Designing a nanobody against a Caenorhabditis angaria DB domain protein

A phenylalanine projects from a helix at the heart of this binding site, with a second phenylalanine and a glutamate about one turn away. The target is a Caenorhabditis angaria protein containing a DB domain, a domain of unknown function, and the binder is a nanobody (VHH).

Target sequence: MKSQTLFTLLAFVVFSAQETTLPPIVRNASWECGADDISKSFSEFEIHSSCPELRDEINSCCLNHDKCYDDKKGQEYCDDIFCNCMDVRTRPSKECHKTASPTFCHAVRLFGHSAYEQGK

Starting nanobody: QVQLQESGGGLVQPGGSLRLSCIASGRTSSIHSVGWFRQVPGKERTFVSGIRWSSGSTYYVNSVKGRFTISRDRAKNTVYLQMNSLKPEDTAVYYCAATLPYTFFAYWGQGTQVTVSS

Predicted structure:
Amino acid sequence: MKSQTLFTLLAFVVFSAQETTLPPIVRNASWECGADDISKSFSEFEIHSSCPELRDEINSCCLNHDKCYDDKKGQEYCDDIFCNCMDVRTRPSKECHKTASPTFCHAVRLFGHSAYEQGK
Amino acid sequence: QVQLQESGGGLVQPGGSLRLSCIASGRTSSIHSVGWFRQVPGKERTFVSGIRWSSGSTYYVNSVKGRFTISRDRAKNTVYLQMNSLKPEDTAVYYCAATLPYTFFAYWGQGTQVTVSS
């Protein structure tokens, strides 16, 4: 029994699991990042001022997060997926990766509870 | 704690101009962005224009581009909205709002009335 062969298979499985699917990118959808029209306005302004080229990529994270909440998949689970989506999708912009990604991620973790519990 | 106070609203004829001011006080060193919103009775507040405090980067909704100019004076902790070529549909209560880093929670002013009427 060669433990090196088993170790190689386990490494591939772990590595593949870390590349779990991101939500598909939806082009030109209405802006959905935020809990209300005010937070949507400021979040849209943040992206416009820092990385407008990533609008659809970022908005797709928010669309998926909204669906995850609506499906009641668990707030922590939905927020983890969203924060990973934001981390990956903002990497092409140093400014957005350093500021917008953590801002959007912190916002859902700190303030998402009422949106998650709100009627479905 | 950030406190905001708007001023400069009033009655003006179509095609006229007004300049709104938003003076910030309190912990103003932590302001990230300032935005102007407007509200017509019976409707939700809608975004008009914003400015990022550190860089001065600006944003305008399409309906006000070329007519409105947002600016800031960091020494006076003041944001301005210069409104030119005013139309009756610009009639609203105008609010300024300020955000802090890592949140979209906003501090709000009390609003100032702008009325565009012949």

Numbering runs sequentially along each chain and follows no antibody scheme. Every verdict on binding comes from a predicted score for the interface, and the structures too are computed, not measured.

At the start, the target's Phe42 meets binder Phe37, Ala97, Thr99 and Phe104, while its Phe45 meets binder Ser33 and Tyr59. Each step makes one mutation in the current lead, the best design so far, and is judged against it.

Step 1. Q: What does threonine in place of Tyr102, in the binder's CDR3 loop, do? A: It is expected to reduce affinity greatly. The tyrosine rests against target Pro102 and Thr103, whereas the variant cannot be placed reliably on the target. Threonine is probably too short to cover that patch. The starting design remains the current lead.

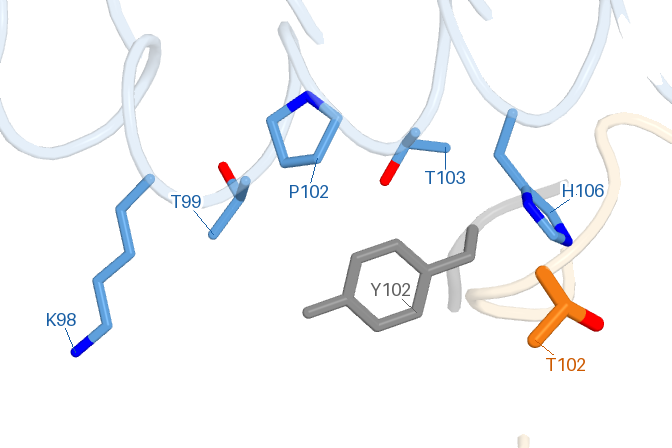
Threonine (orange) in place of Tyr102 (gray), with target residues including Thr99, Pro102 and Thr103 in blue. Only one of the repeated predictions is pictured each time, with dashes for its possible hydrogen bonds; the text counts only contacts that most of the models share.

Step 2. Q: How does arginine in place of Thr99, also in CDR3, fare? A: The variant is predicted to bind more tightly and becomes the current lead. Arginine keeps threonine's contact with target Phe42 and adds a salt bridge to target Glu46. Its long stem and charged tip plausibly suit a ring beside an acid. Binder Arg52 and Ala106 also gain contacts.

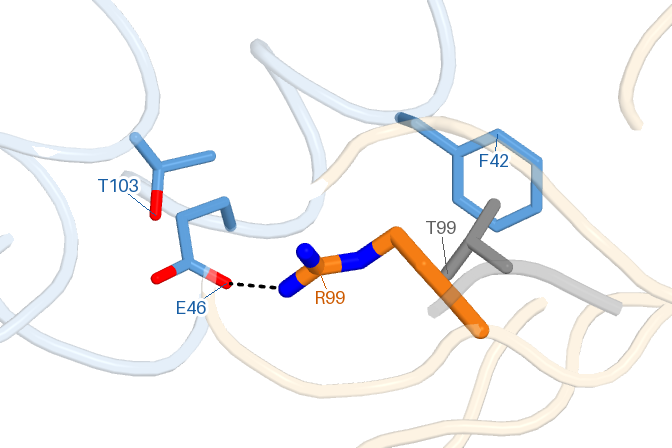
Arginine in place of Thr99, with target Phe42, Glu46 and Thr103.

Step 3. Q: What follows from leucine in place of Arg52, in CDR2? A: It is expected to enhance affinity and is carried forward. Arginine lies against target Phe45, hydrogen-bonds to Ser49 and forms a salt bridge with Glu95. Leucine gives up those bonds and nestles against target Glu46 and Ser49, while binder Ser33 gains a hydrogen bond to Glu46. A compact nonpolar fit seems to be worth more here than the charge pair.

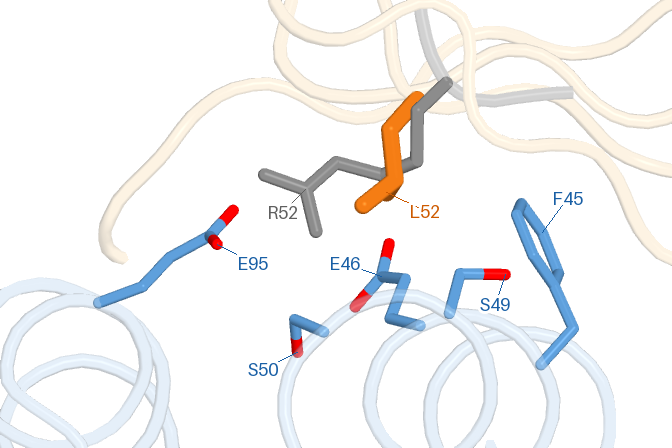
Leucine in place of Arg52, with target Phe45, Glu46, Ser49 and Glu95.

Step 4. Q: Does tyrosine in place of Ala98, in CDR3, matter? A: The score is essentially unchanged, so alanine stays. Alanine only grazes target Phe42, and tyrosine finds no lasting partner. The hydrogen bond to target Glu46 passes from binder Ser33 to His32, among other shifts that may cancel out.

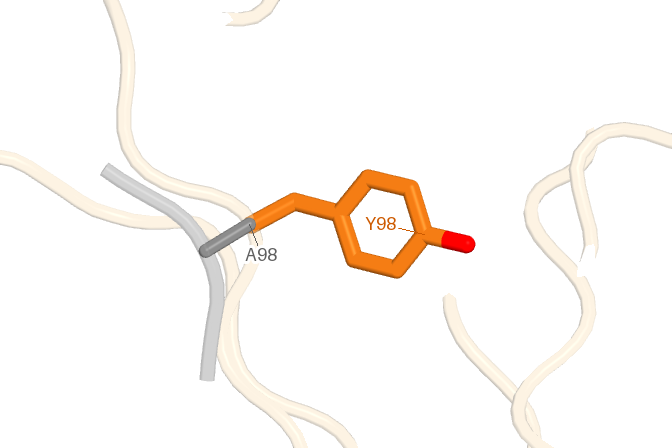
Tyrosine in place of Ala98, with no target residue near enough to draw.

Step 5. Q: What is the effect of glycine in place of the binder's Phe104, in CDR3? A: Predicted affinity holds level, and the mutation is not kept. The ring touches target Gly34, Ser39, Phe104 and Ala107, while glycine merely brushes target Thr103. The contacts do not explain why so much packing can go at so little cost.

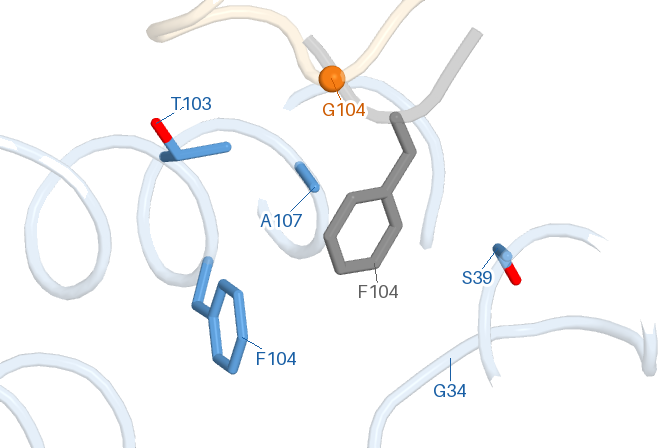
Glycine in place of binder Phe104, with target Gly34, Ser39, Thr103, Phe104 and Ala107.

Step 6. Q: How does glutamine in place of Thr58, in CDR2, compare? A: It is inferior by the score and is dropped. Either side chain only skims target Ser49, and binder Leu52 even gains a contact with target Phe45, so the contacts leave the decline unexplained.

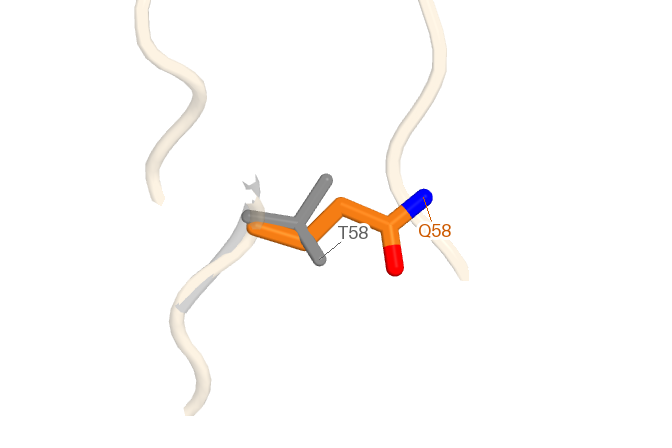
Glutamine in place of Thr58, with no target residue within drawing range.

Step 7. Q: What about methionine in place of Phe105, in CDR3? A: The two designs are about even by the score, and phenylalanine stays. Neither residue holds a steady contact with the target, which suggests that this position contributes little to the interface.

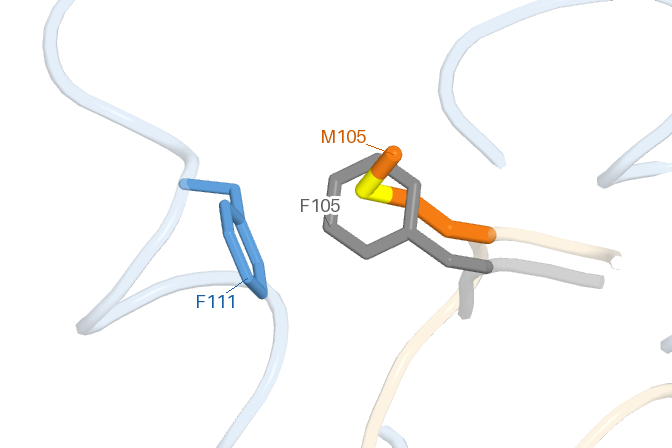
Methionine in place of Phe105, with target Phe111.

Step 8. Q: What happens with asparagine in place of Ser33, in CDR1? A: The variant is predicted to bind far more weakly and is set aside. Serine fits against target Phe45 and Glu46 and hydrogen-bonds to the latter. Asparagine touches target Phe42 and Phe45 but loses Glu46, which bonds to binder His32 instead. A similar exchange of bonds is harmless in step 4, so the extra bulk may be the greater problem.

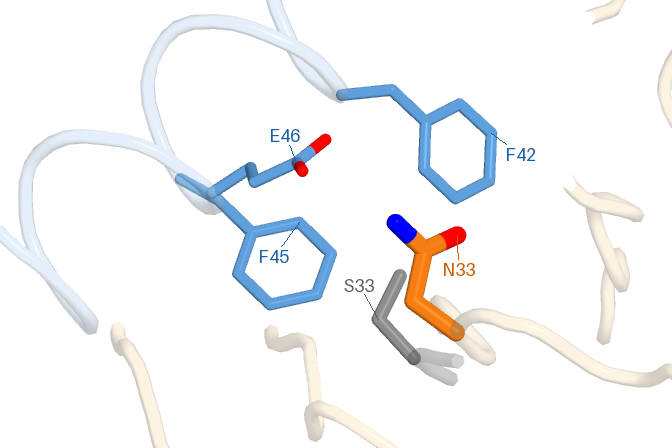
Asparagine in place of Ser33, with target Phe42, Phe45 and Glu46.

Step 9. Q: Where does valine in place of Arg99 leave the design? A: It is far inferior by the score, so arginine stays. Arginine supplies packing on target Phe42 and the salt bridge to Glu46, while the valine variant has no dependable modelled arrangement. A short, uncharged side chain cannot make that bridge, which is the likely cause.

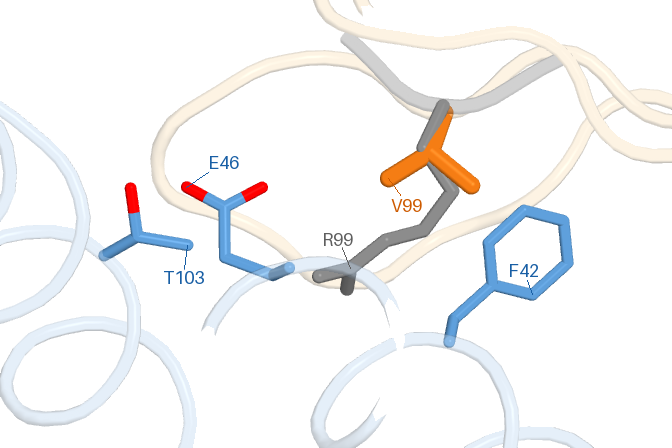
Valine in place of Arg99, with target Phe42, Glu46 and Thr103.

Step 10. Q: What does tryptophan in place of Tyr59, in CDR2, bring? A: It is expected to reduce affinity sharply and is discarded. Tyrosine lies against target Phe45 and His48. Tryptophan touches both, adds target Glu44 and hydrogen-bonds to the backbone of Ser41, but the nanobody now sits differently. The larger ring may not fit the earlier arrangement, and its new contacts apparently fail to compensate.

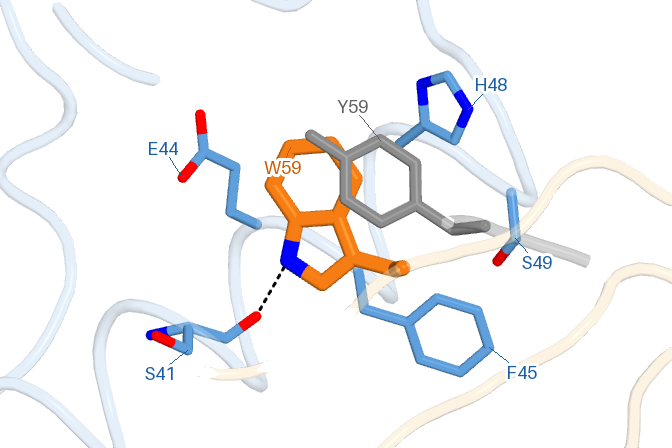
Tryptophan in place of Tyr59, with target Ser41, Glu44, Phe45 and His48.

Step 11. Q: Does glutamate in place of Phe105 alter the prediction? A: Expected affinity hardly moves, and the current lead stands. Like phenylalanine, glutamate makes no persistent target contact, so its charge probably stays in water. Binder Arg99 gains packing against target Glu46, to no evident benefit.

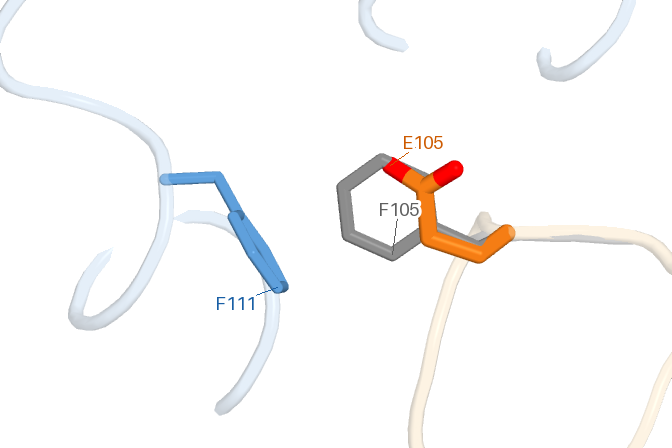
Glutamate in place of Phe105, with target Phe111.

Step 12. Q: How does valine in place of Ile51, in CDR2, perform? A: It is roughly equal by the score and is not adopted. Both residues make only glancing contact with target Phe45, so trimming one carbon presumably removes little from the interface.

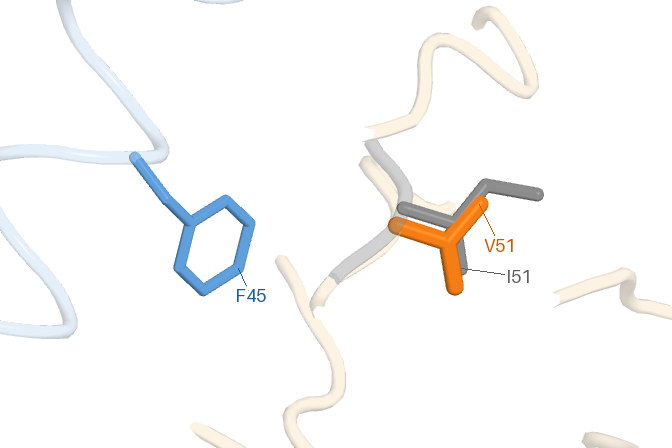
Valine in place of Ile51, with target Phe45.

Step 13. Q: What comes of lysine in place of Ser57, in CDR2? A: Much weaker binding is predicted, and serine is retained. Serine just reaches target Ser49, and with lysine no trustworthy placement emerges. Losing so light a contact hardly explains the result, but a long, charged side chain may be difficult to accommodate here.

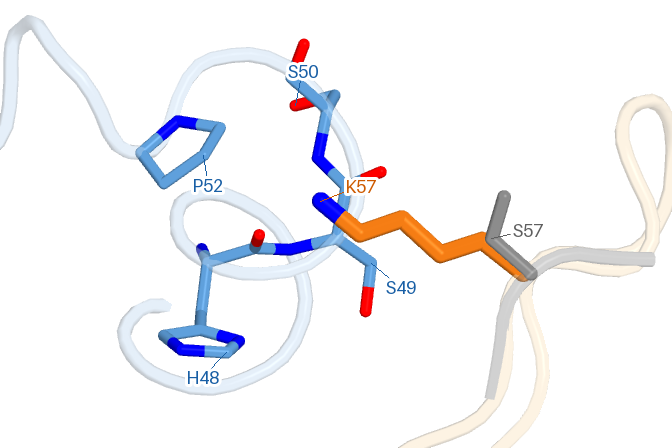
Lysine in place of Ser57, laid onto the earlier design's pose, with target His48, Ser49, Ser50 and Pro52.

Step 14. Q: What does leucine in place of Ala106, in CDR3, do? A: It is superior by the score and joins the current lead. Both residues contact target Phe42, but leucine probably covers more of the ring with nonpolar surface. Nearby packing also adjusts: binder Ser33 gains target Phe42 and binder Leu52 gains Phe45, while binder His32, Phe37 and Ala97 give up some contact.

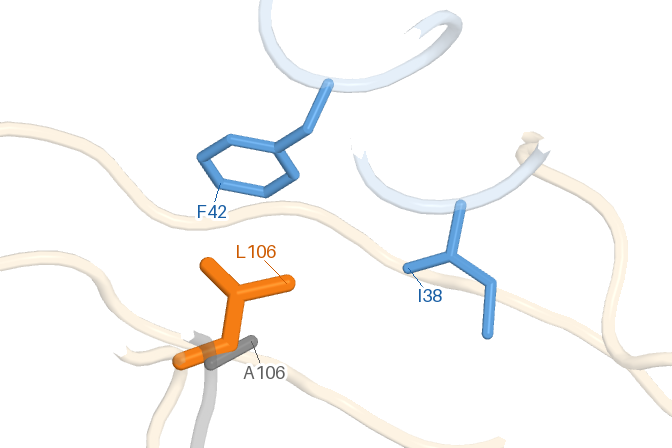
Leucine in place of Ala106, with target Ile38 and Phe42.

Step 15. Q: How does aspartate in place of Phe105 turn out? A: It is predicted to bind about as tightly as the current lead, which stays. Phenylalanine has no stable partner, and aspartate only grazes target Phe111. Together with methionine and glutamate, this points to a position largely indifferent to charge and shape.

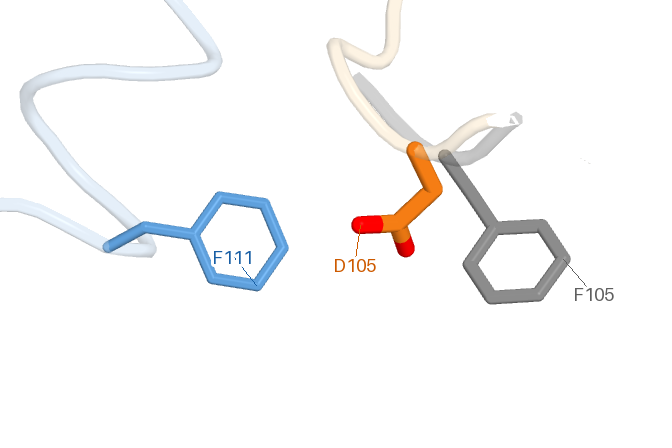
Aspartate in place of Phe105, with target Phe111.

Step 16. Q: What is the result of isoleucine in place of Ser33? A: The variant is far inferior by the score and is dropped. Isoleucine keeps serine's contacts with target Phe42, Phe45 and Glu46, but its side chain cannot hydrogen-bond to the glutamate, and binder Leu52 loses touch with that residue. As with asparagine, the likely lesson is that this spot suits a small side chain with a hydroxyl group.

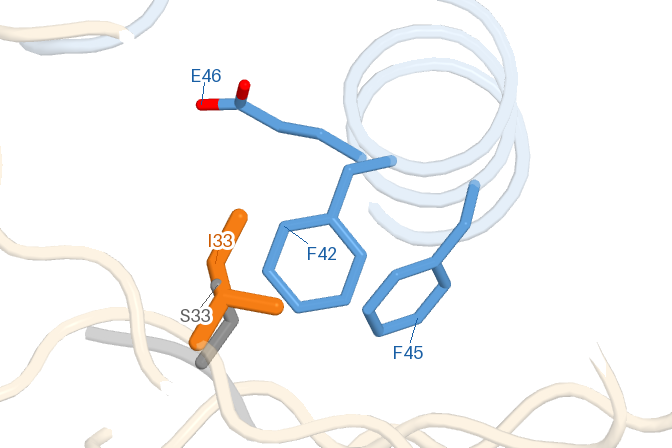
Isoleucine in place of Ser33, with target Phe42, Phe45 and Glu46.

Step 17. Q: What about threonine in place of Arg99, a return to the starting residue? A: This is expected to reduce affinity by a wide margin, so arginine remains. Threonine still touches target Phe42 and even hydrogen-bonds to Glu46, but the salt bridge and the packing against the glutamate are gone. A neutral hydrogen bond appears to be a poor substitute for arginine's charge and reach, in agreement with steps 2 and 9.

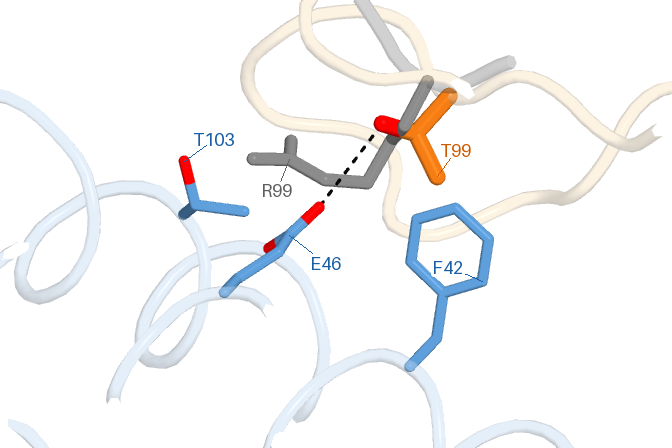
Threonine in place of Arg99, with target Phe42, Glu46 and Thr103.

Step 18. Q: How does lysine in place of Gly50, in CDR2, fare? A: The variant is predicted to bind much more weakly, and glycine stays. Glycine lightly touches target Phe45, whereas the lysine variant settles into no convincing position. Having no side chain here probably leaves room for the target's ring.

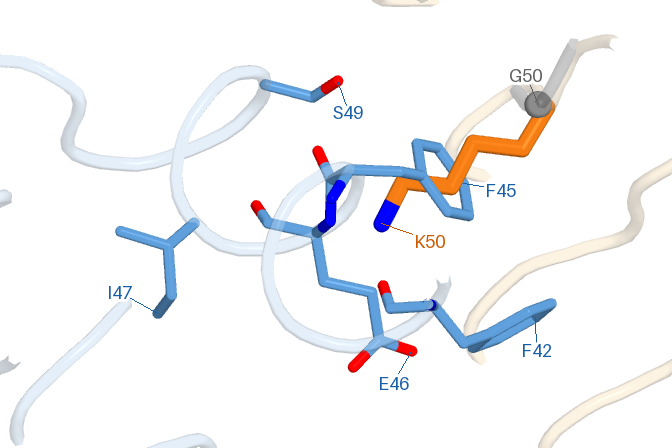
Lysine in place of Gly50, laid onto the earlier design's pose, with target Phe42, Phe45, Glu46 and Ser49.

Step 19. Q: What happens with arginine in place of Leu106? A: A large loss of affinity is expected, so leucine is kept. Leucine rests on target Phe42, but arginine holds no lasting contact. The nanobody shifts, binder Phe105 moves onto Phe42, and binder Ser33 loses both that ring and its bond to target Glu46. Arginine finds no acidic partner here as it does at binder position 99, which may be why its charge is unwelcome.

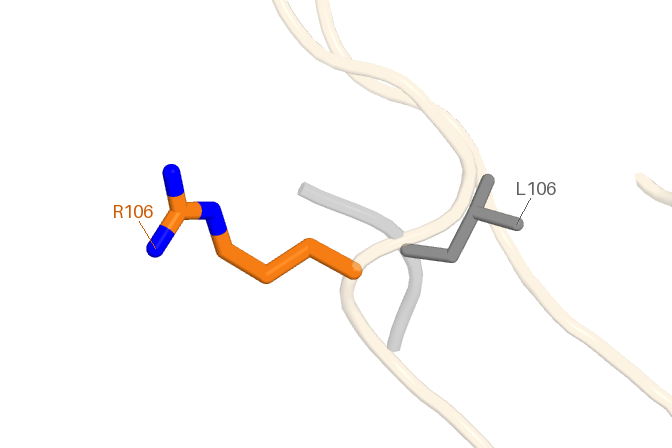
Arginine in place of Leu106, with the old binder laid onto the new pose and no target residue near enough to draw.

The best design overall is the one from step 14, with leucine in place of Arg52, arginine in place of Thr99 and leucine in place of Ala106. It is predicted to bind far more tightly than the starting nanobody, and its interface is modelled with confidence.

Final nanobody: QVQLQESGGGLVQPGGSLRLSCIASGRTSSIHSVGWFRQVPGKERTFVSGILWSSGSTYYVNSVKGRFTISRDRAKNTVYLQMNSLKPEDTAVYYCAARLPYTFFLYWGQGTQVTVSS

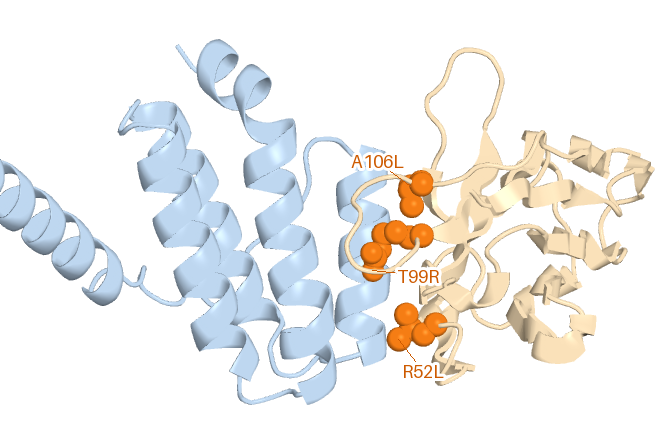
The whole final complex, with the target pale blue, the binder pale orange and the side chains that differ from the start as orange spheres.

The predictions favor a binder that covers the target's Phe42 and Phe45 with nonpolar surface while giving its Glu46 polar partners. On the binder, that means a long, positive arginine at 99 for the salt bridge, a small serine at 33 for the hydrogen bond, and nonpolar leucines at 52 and 106. Tyrosine is preferred to tryptophan at 59, against target Phe45 and His48, and to threonine at 102, against target Pro102. The binder's framework residues Phe37, Phe47 and Trp108 extend the aromatic cover along the helix, although no step tests them.

The predictions disfavor larger side chains at binder position 33, lysine at 50 or 57, glutamine at 58, short neutral residues at 99 and arginine at 106. Binder positions 51, 98, 104 and 105 tolerate the mutations tried, with no predicted gain from any of them.